# Mutating a helical minibinder against a putative pre-16S rRNA nuclease

An arginine stands out on the target, a putative pre-16S rRNA nuclease from Nitrospirales, where acidic side chains of the starting binder gather around it. The binder is a 71-residue minibinder with two helices. All structures and effects on binding described here come from computational prediction, not from measurement.

Target sequence: MKRALGLDHGEKRIGVSVSDELGLLAHPVDTYHRRSRADDVEYVKSLVHTYDIGTIAIGLPKHMNGDLGTSAKRVTRFIDALAAKLDVTIVAWDERLTTVMATRILQETTRSRKKRTKVVDQVASVLILQSYLDSIREPNRNEVDDG

Starting binder: SEVERAVARFERIVRHFGRLGQMLVDAYNAGGDSPADRAEDAQIEALYAVLVRQFRQHERRFWRELRRLLQ

Predicted starting complex, target first:
């Protein structure tokens, strides 16, 4: 069964997570320091082969009004580069519709301690992938919780 | 049985989210007092809130499923 890969594509780093073989839970894998776009794509390609990935869920930050900012344009270019080289399904996961967007908006600093920053990036990618996995396993997106 | 499988799956989910939560707690406790550390603390707190929200969604689904199976 093919697994899913979660990517939190930041300015300096990519947080990486992978689904379990059942597609239920997202696990942290790595924090990759970005290089050239070509090198970054090769890194993701290596993950696709290592984990037998069929789907990549990548966080796409949008402004609350739906417009794409600079971060979203960077992510969109990376998606295009991945699609040009990989034969996998790529899902741009809209962070506005998940609590991950609230986390990203609160991130203002560009400098953090390296060990803590790696954990932050990995967990962010986990939460993105987990939100995607949960969305495809829900029987009805308009189901009302009546407890 | 279906009940036993649902309980086992939820216990696995509880442990998984607990491990992720512990990663965030450990990262939080490793920080200092600089402005950069405080900004990262805020990021960790926000991630923890999202983690708890995702866990509560799984918990709600589990209890709904359990009620259905026991009726």
């Amino acid at each position: 069964m093919k697994r899913a890969l979660g990517l939190d594509h930041g300015e300096k780093r990519i947080g990486v997570s992978v689904s379990d073989e059942l597609g239920l839970l997202a696990h942290p894998v790595d924090t990759y320091h970005r290089r050239s776009r070509a090198d970054d794509v090769e890194y993701v390609k290596s993950l696709v082969h290592t984990y037998d990935i069929g789907t990549i869920a990548i966080g796409l930050p949008k402004h609350m009004n739906g417009d794409l900012g600079t971060s979203a344009k960077r992510v969109t270019r990376f998606i295009d580069a991945l699609a040009a080289k990989l034969d996998v399904t790529i899902v741009a996961w809209d962070e506005r519709l998940t609590t991950v967007m609230a986390t990203r908006i609160l991130q203002e600093t560009t400098r953090s301690r390296k060990k803590r920053t790696k954990v932050v990036d990995q967990v962010a990618s986990v939460l993105i992938l987990q939100s995607y996995l949960d969305s495809i396993r829900e029987p009805n997106r308009n189901e009302v919780d009546d407890g | 049985s279906e009940v036993e499988r649902a309980v086992a799956r939820f216990e696995r989910i509880v442990r998984h989210f607990g491990r992720l939560g512990q990663m965030l707690v450990d990262a939080y406790n490793a920080g200092g007092d600089s402005p950069a550390d405080r900004a990262e603390d805020a990021q960790i707190e926000a991630l923890y809130a999202v983690l708890v929200r995702q866990f509560r969604q799984h918990e709600r689904r589990f209890w709904r499923e359990l009620r259905r199976l026991l009726q």

That arginine is target R116. Beside it lies a nonpolar strip formed by target V119, V120, V123, A124 and L127. Each round mutates the binder and compares the result with the parent, the best design up to that point.

## 1. Y28F

Binder Y28, in helix 1, only grazes target R116. With Y28F in place, the binder is predicted to outbind the parent, and the mutation is kept. F28 hydrogen-bonds to R116 through its backbone. Losing the hydroxyl may let this part of the helix settle differently, but a backbone contact does not explain a side-chain preference.

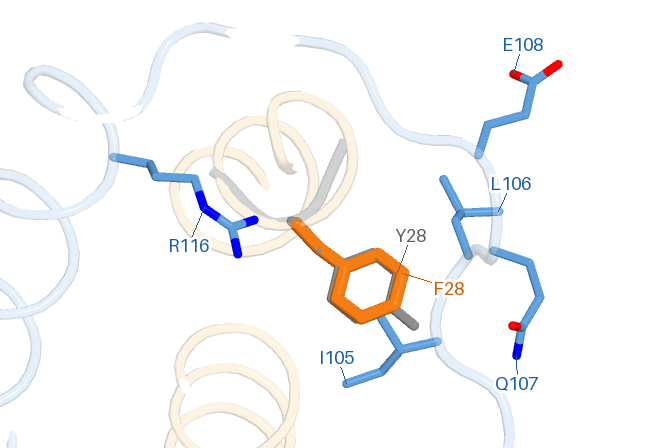
Y28F near target I105, Q107 and R116, with the old binder overlaid on the new pose, the old side chain gray, the new one orange and target residues blue. Each close-up shows one of several predicted models, with close polar atoms joined by dashes; some don't hold up in repeat predictions, and the text doesn't count them.

## 2. L51V

Binder L51, in helix 2, rests against target L127. There is reason to expect that L51V makes binding weaker, so leucine stays. Valine still meets L127, but binder M23 loses target P28. The shorter, beta-branched side chain probably fills the space less well and is less suited to a helix.

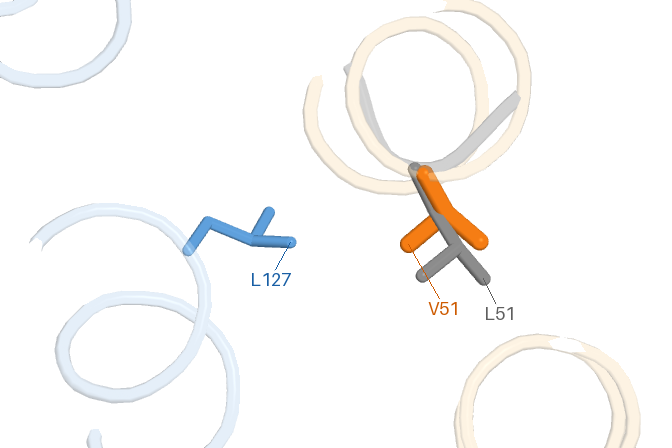
L51V beside target L127, with the old binder overlaid on the new pose.

## 3. L24K

Binder L24, in helix 1, lies against target V123. The prediction for L24K is that binding is sharply down, and the mutation is dropped. The variant cannot be placed reliably on the target, so its contacts are unknown. A likely cause is the cost of burying a charge against the nonpolar strip.

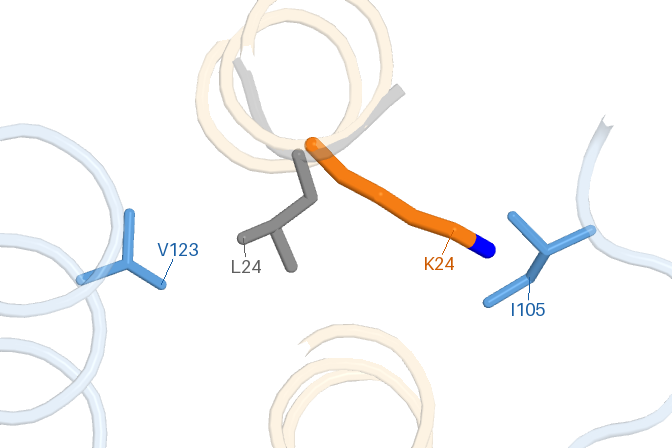
L24K near target I105 and V123, with the variant overlaid on the parent's pose.

## 4. M23D

Binder M23, in helix 1, spans target P28 and V119. Relative to the parent, M23D is predicted to strongly disfavor complex formation and is discarded. Aspartate loses P28 and only brushes V119. It is probably too short and too polar to cover the surface that methionine shields from water.

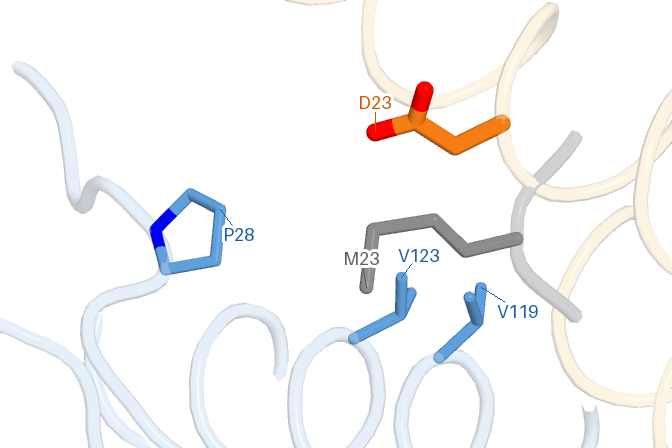
M23D with target P28, V119 and V123.

## 5. E40D and L47F

In helix 2, binder E40 forms a salt bridge with target R116 and a hydrogen bond with T117, while binder L47 sits against target V120, A124 and L127. With both mutations present, the binder's hold is expected to loosen greatly, and neither is kept.

D40 loses both bonds and merely skims target R113 and R116, although binder D37 gains a salt bridge to R116. F47 retains leucine's partners. Aspartate's shorter reach or the ring's bulk could be responsible, and this round cannot separate them.

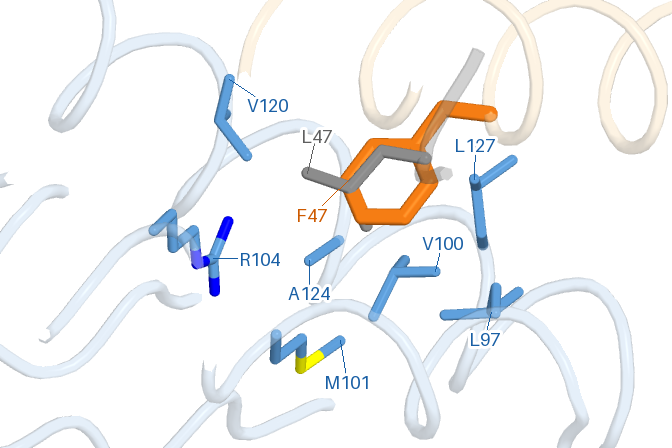
L47F among target L97, V100, M101, V120, A124 and L127.

## 6. Q43L and L47E

Binder Q43, in helix 2, makes slight contact with target V120, and binder L47 meets V120, A124 and L127. With Q43L and L47E in place, the binder is predicted to roughly match the parent, which is retained.

The binder sits differently on the target. L43 contacts target T103 and V120, and E47 keeps leucine's partners while adding V123. Glutamate's methylene groups may partly stand in for leucine, or a gain at position 43 may mask a loss at 47.

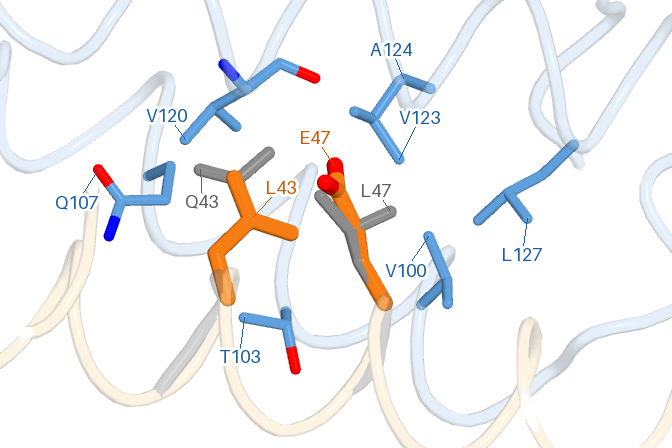
Q43L and L47E near target T103, V120, V123, A124 and L127, with the old binder overlaid on the new pose.

## 7. D33E and R53Q

Binder D33, in the connecting loop, has no lasting contact with the target, while binder R53, in helix 2, hydrogen-bonds to the backbone of target T98. The pair is expected to make binding neither stronger nor weaker and is not adopted. Neither new residue engages the target consistently, which suggests that the bond to T98 contributes little.

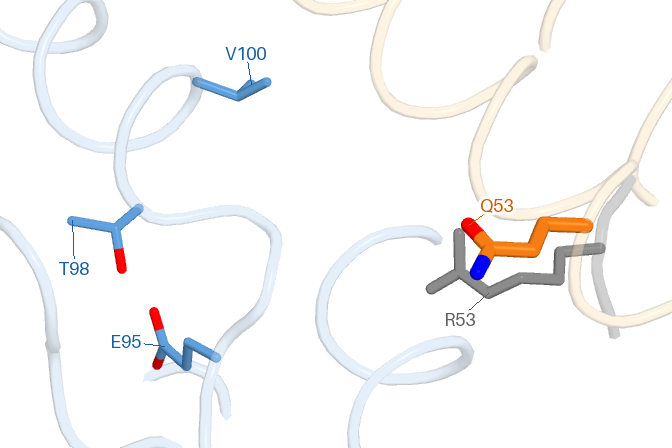
R53Q near target E95, T98 and V100.

## 8. E40M

Binder E40 lies along target R116, pairing with its charge and hydrogen-bonding to T117. For E40M, predicted binding is up, and the variant becomes the parent.

M40 rests against target I105, R116 and T117. Binder D37 gives up a backbone hydrogen bond to R116 but gains salt bridges to R113 and R116. Methionine plausibly covers the aliphatic stem of R116 while its neighbor takes over the charge pairing. A need for reach here would also fit the result with aspartate in round 5.

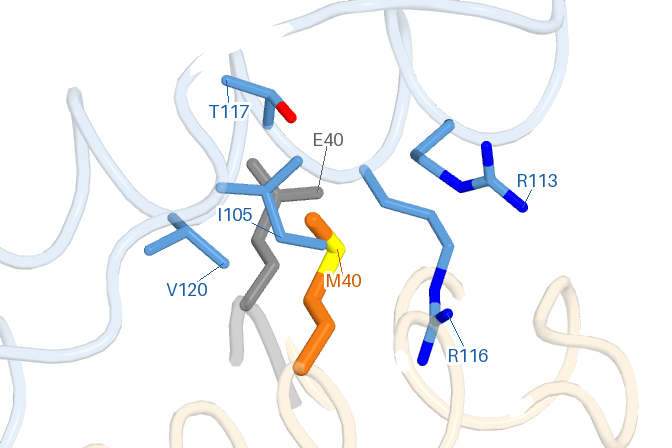
E40M among target I105, R113, R116, T117 and V120.

## 9. L47A

In the current parent, binder L47 touches target M101, V120, A124 and L127. L47A is predicted to disfavor complex formation heavily, so leucine remains. Alanine reaches only M101, and binder M40 loses target I105. A methyl group likely leaves a gap over the nonpolar strip, which even the glutamate of round 6 is long enough to cover.

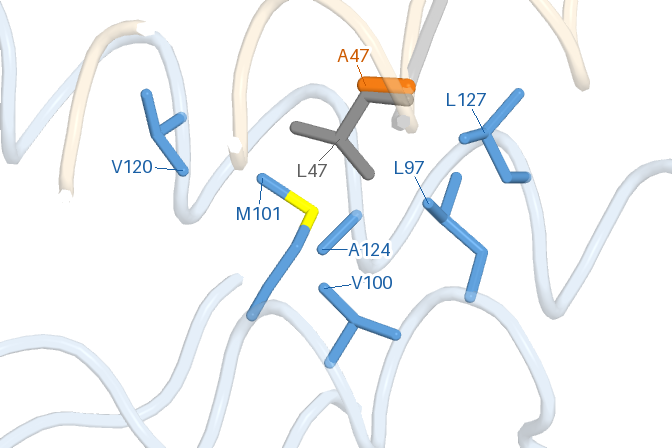
L47A with target M101, V120, A124 and L127.

## 10. R53M

Binder R53 now lies close to the like-charged target R96. With R53M present, the binder's hold is expected to loosen, and the parent is unchanged.

M53 finds no stable partner, and the binder moves: its M40 trades target I105 for V120, and its V50 picks up target T98. Since glutamine is tolerated in round 7, alongside D33E, this exposed position may prefer a polar residue. The contacts themselves offer no clear explanation.

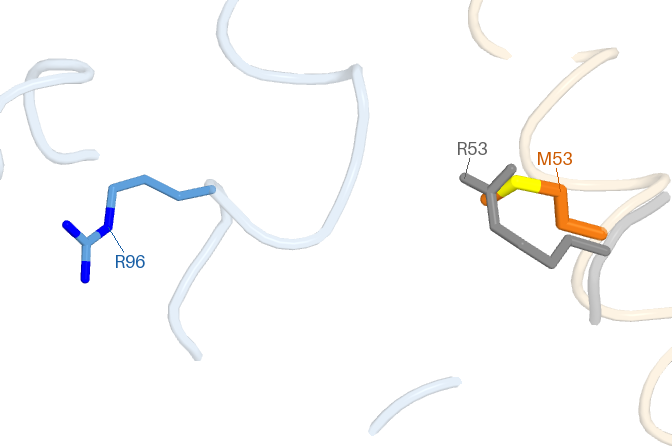
R53M beside target R96.

## 11. Q43Y and R61E

Binder Q43 lightly touches target V100, M101, T103 and R104. Binder R61, late in helix 2, forms a salt bridge and a hydrogen bond with target D134 but sits near the like-charged R137. With Q43Y and R61E in place, the binder is predicted to outbind the parent, and both are carried forward.

Y43 lies against target V100, T103, R104 and V120 and hydrogen-bonds to R104. E61 forms salt bridges with target R137 and R141, though it approaches the acidic E138. Elsewhere, binder M23 gains target V123, while binder D37 loses R113. Fuller packing at 43 and charge reversal at 61 are both plausible contributors.

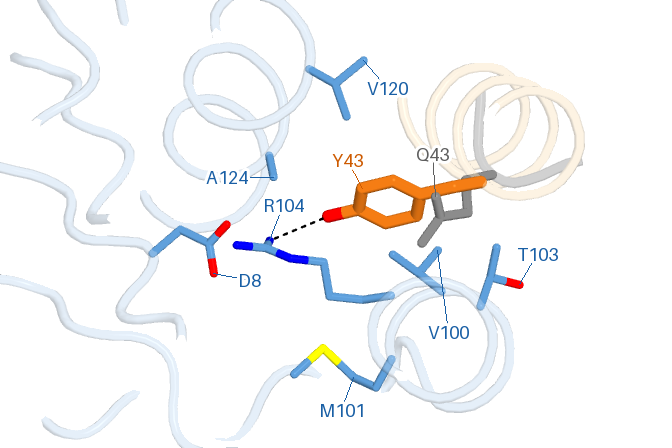
Q43Y among target V100, M101, T103, R104 and V120.

## 12. E61Y

Binder E61 pairs with target R137 and R141, near E138. E61Y is expected to leave binding about as strong as before, so glutamate stays. Y61 makes no persistent contact, suggesting that these peripheral salt bridges add little net benefit. This hints that Q43Y matters more in round 11, although removing the arginine at 61 may also help.

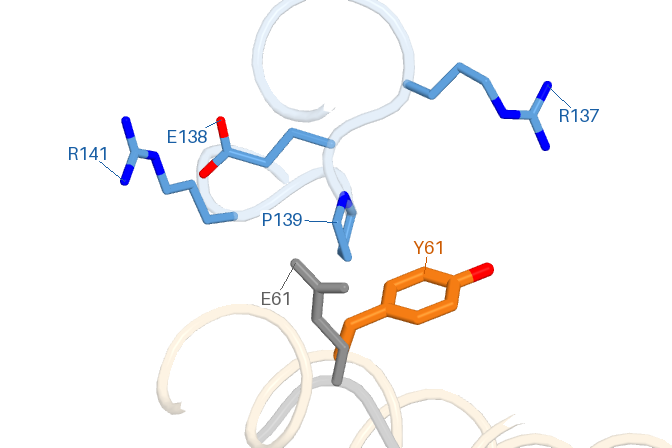
E61Y near target R137, E138 and R141.

## 13. I13L and A30V

In helix 1, binder I13 contacts target L24 and L25. Binder A30 rests on target R116 and hydrogen-bonds through its backbone to R113. For the two mutations together, predicted binding is down, and both are dropped.

L13 keeps only target L25, and V30 keeps R116 but not the bond to R113. Binder R9, R12 and F17 also lose target L24, D20 and Q130, respectively. Either change in shape could unsettle helix 1.

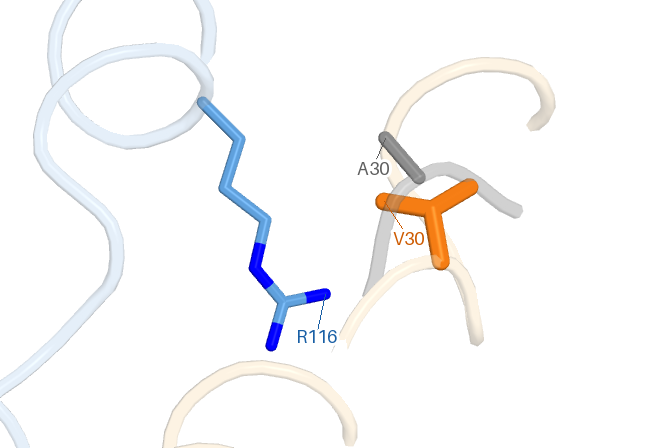
A30V beside target R116.

## 14. W63L

Binder W63, late in helix 2, has no regular partner on the target. W63L is predicted to leave complex formation essentially unaffected and is not kept. Leucine likewise stays clear of the target, although binder M40 gains target S112. The position probably lies outside the binding surface.

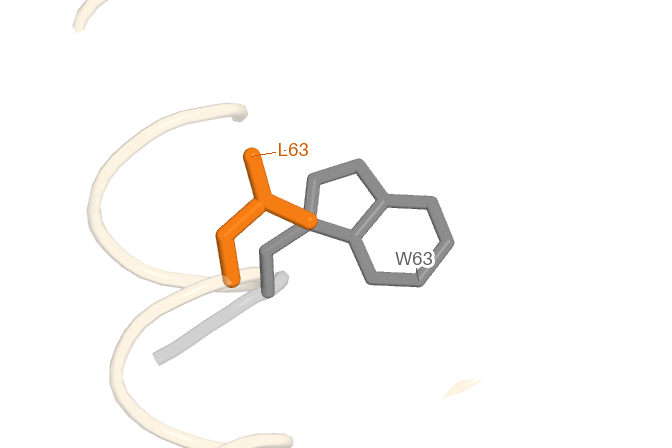
W63L, with no target residue close enough to be drawn.

## 15. F28K

Binder F28 hydrogen-bonds to target R116 through its backbone. With F28K present, the binder's hold is expected to stay much the same, and phenylalanine is retained. K28 makes the same bond, while binder L47 gains target V100 and binder A30 loses R113. The ring therefore seems dispensable, and the poorer showing of tyrosine remains unexplained.

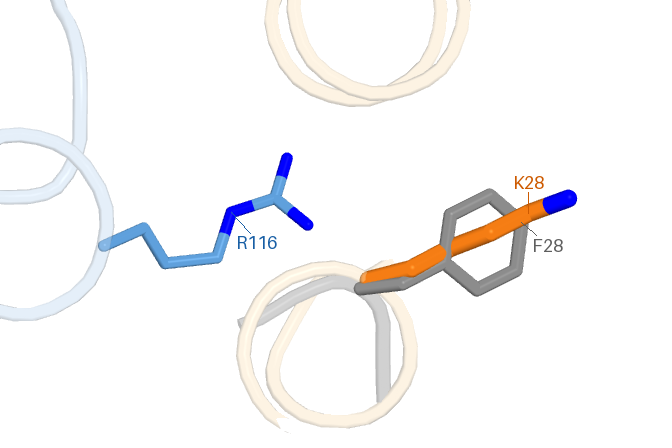
F28K beside target R116.

## 16. R9E and A36P

Binder R9, in helix 1, leans on target L24, and binder A36, at the start of helix 2, meets target T110 and R111. With R9E and A36P in place, the binder is predicted to perform about as well as the parent, which stands.

E9 only grazes target L24, and P36 keeps just R111. Binder R12 and A30 lose their bonds to target D20 and R113. These edge contacts seem to matter little, and proline is often tolerated in a helix's first turn.

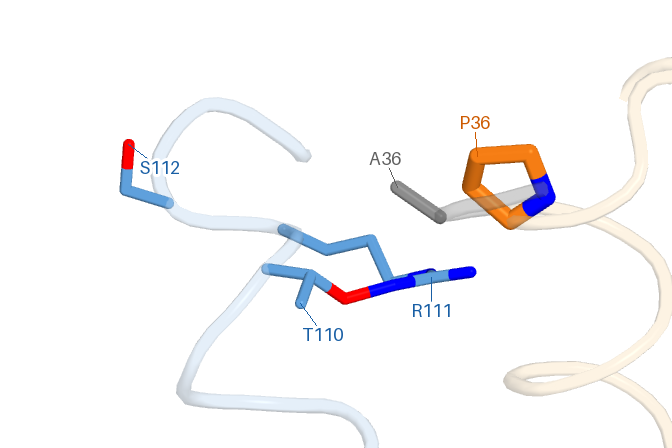
A36P near target T110, R111 and S112.

## The final design and what the target favors

The best design comes from round 11 and carries Y28F, E40M, Q43Y and R61E. It is predicted to bind far better than the starting design, with a confidently modelled interface.

Final binder: SEVERAVARFERIVRHFGRLGQMLVDAFNAGGDSPADRAMDAYIEALYAVLVRQFRQHEREFWRELRRLLQ

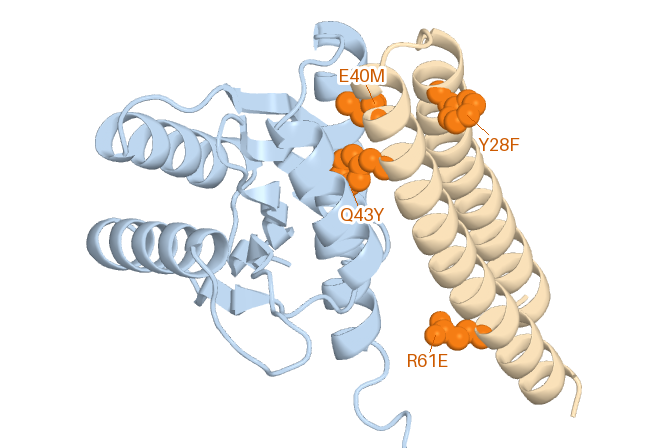
The final complex, with the target pale blue, the binder pale orange and the side chains that differ from the start as orange spheres.

The predictions favor sizeable nonpolar side chains over target P28 and the strip from V119 to L127: methionine at binder position 23 and leucine at 24, 47 and 51. Around target R116, they favor methionine at binder 40, with binder D37 and D41 supplying the salt bridges. Tyrosine at binder 43 appears to suit target V100, T103, R104 and V120, although it is never tested alone.

Binder position 28 does better with phenylalanine or lysine than with tyrosine, while 61 and 63 accept the replacements tried in rounds 12 and 14. The changes to avoid, according to the predictions, are a charge at 23 or 24, a smaller side chain at 47 or 51, methionine at 53, and the pairs E40D with L47F and I13L with A30V.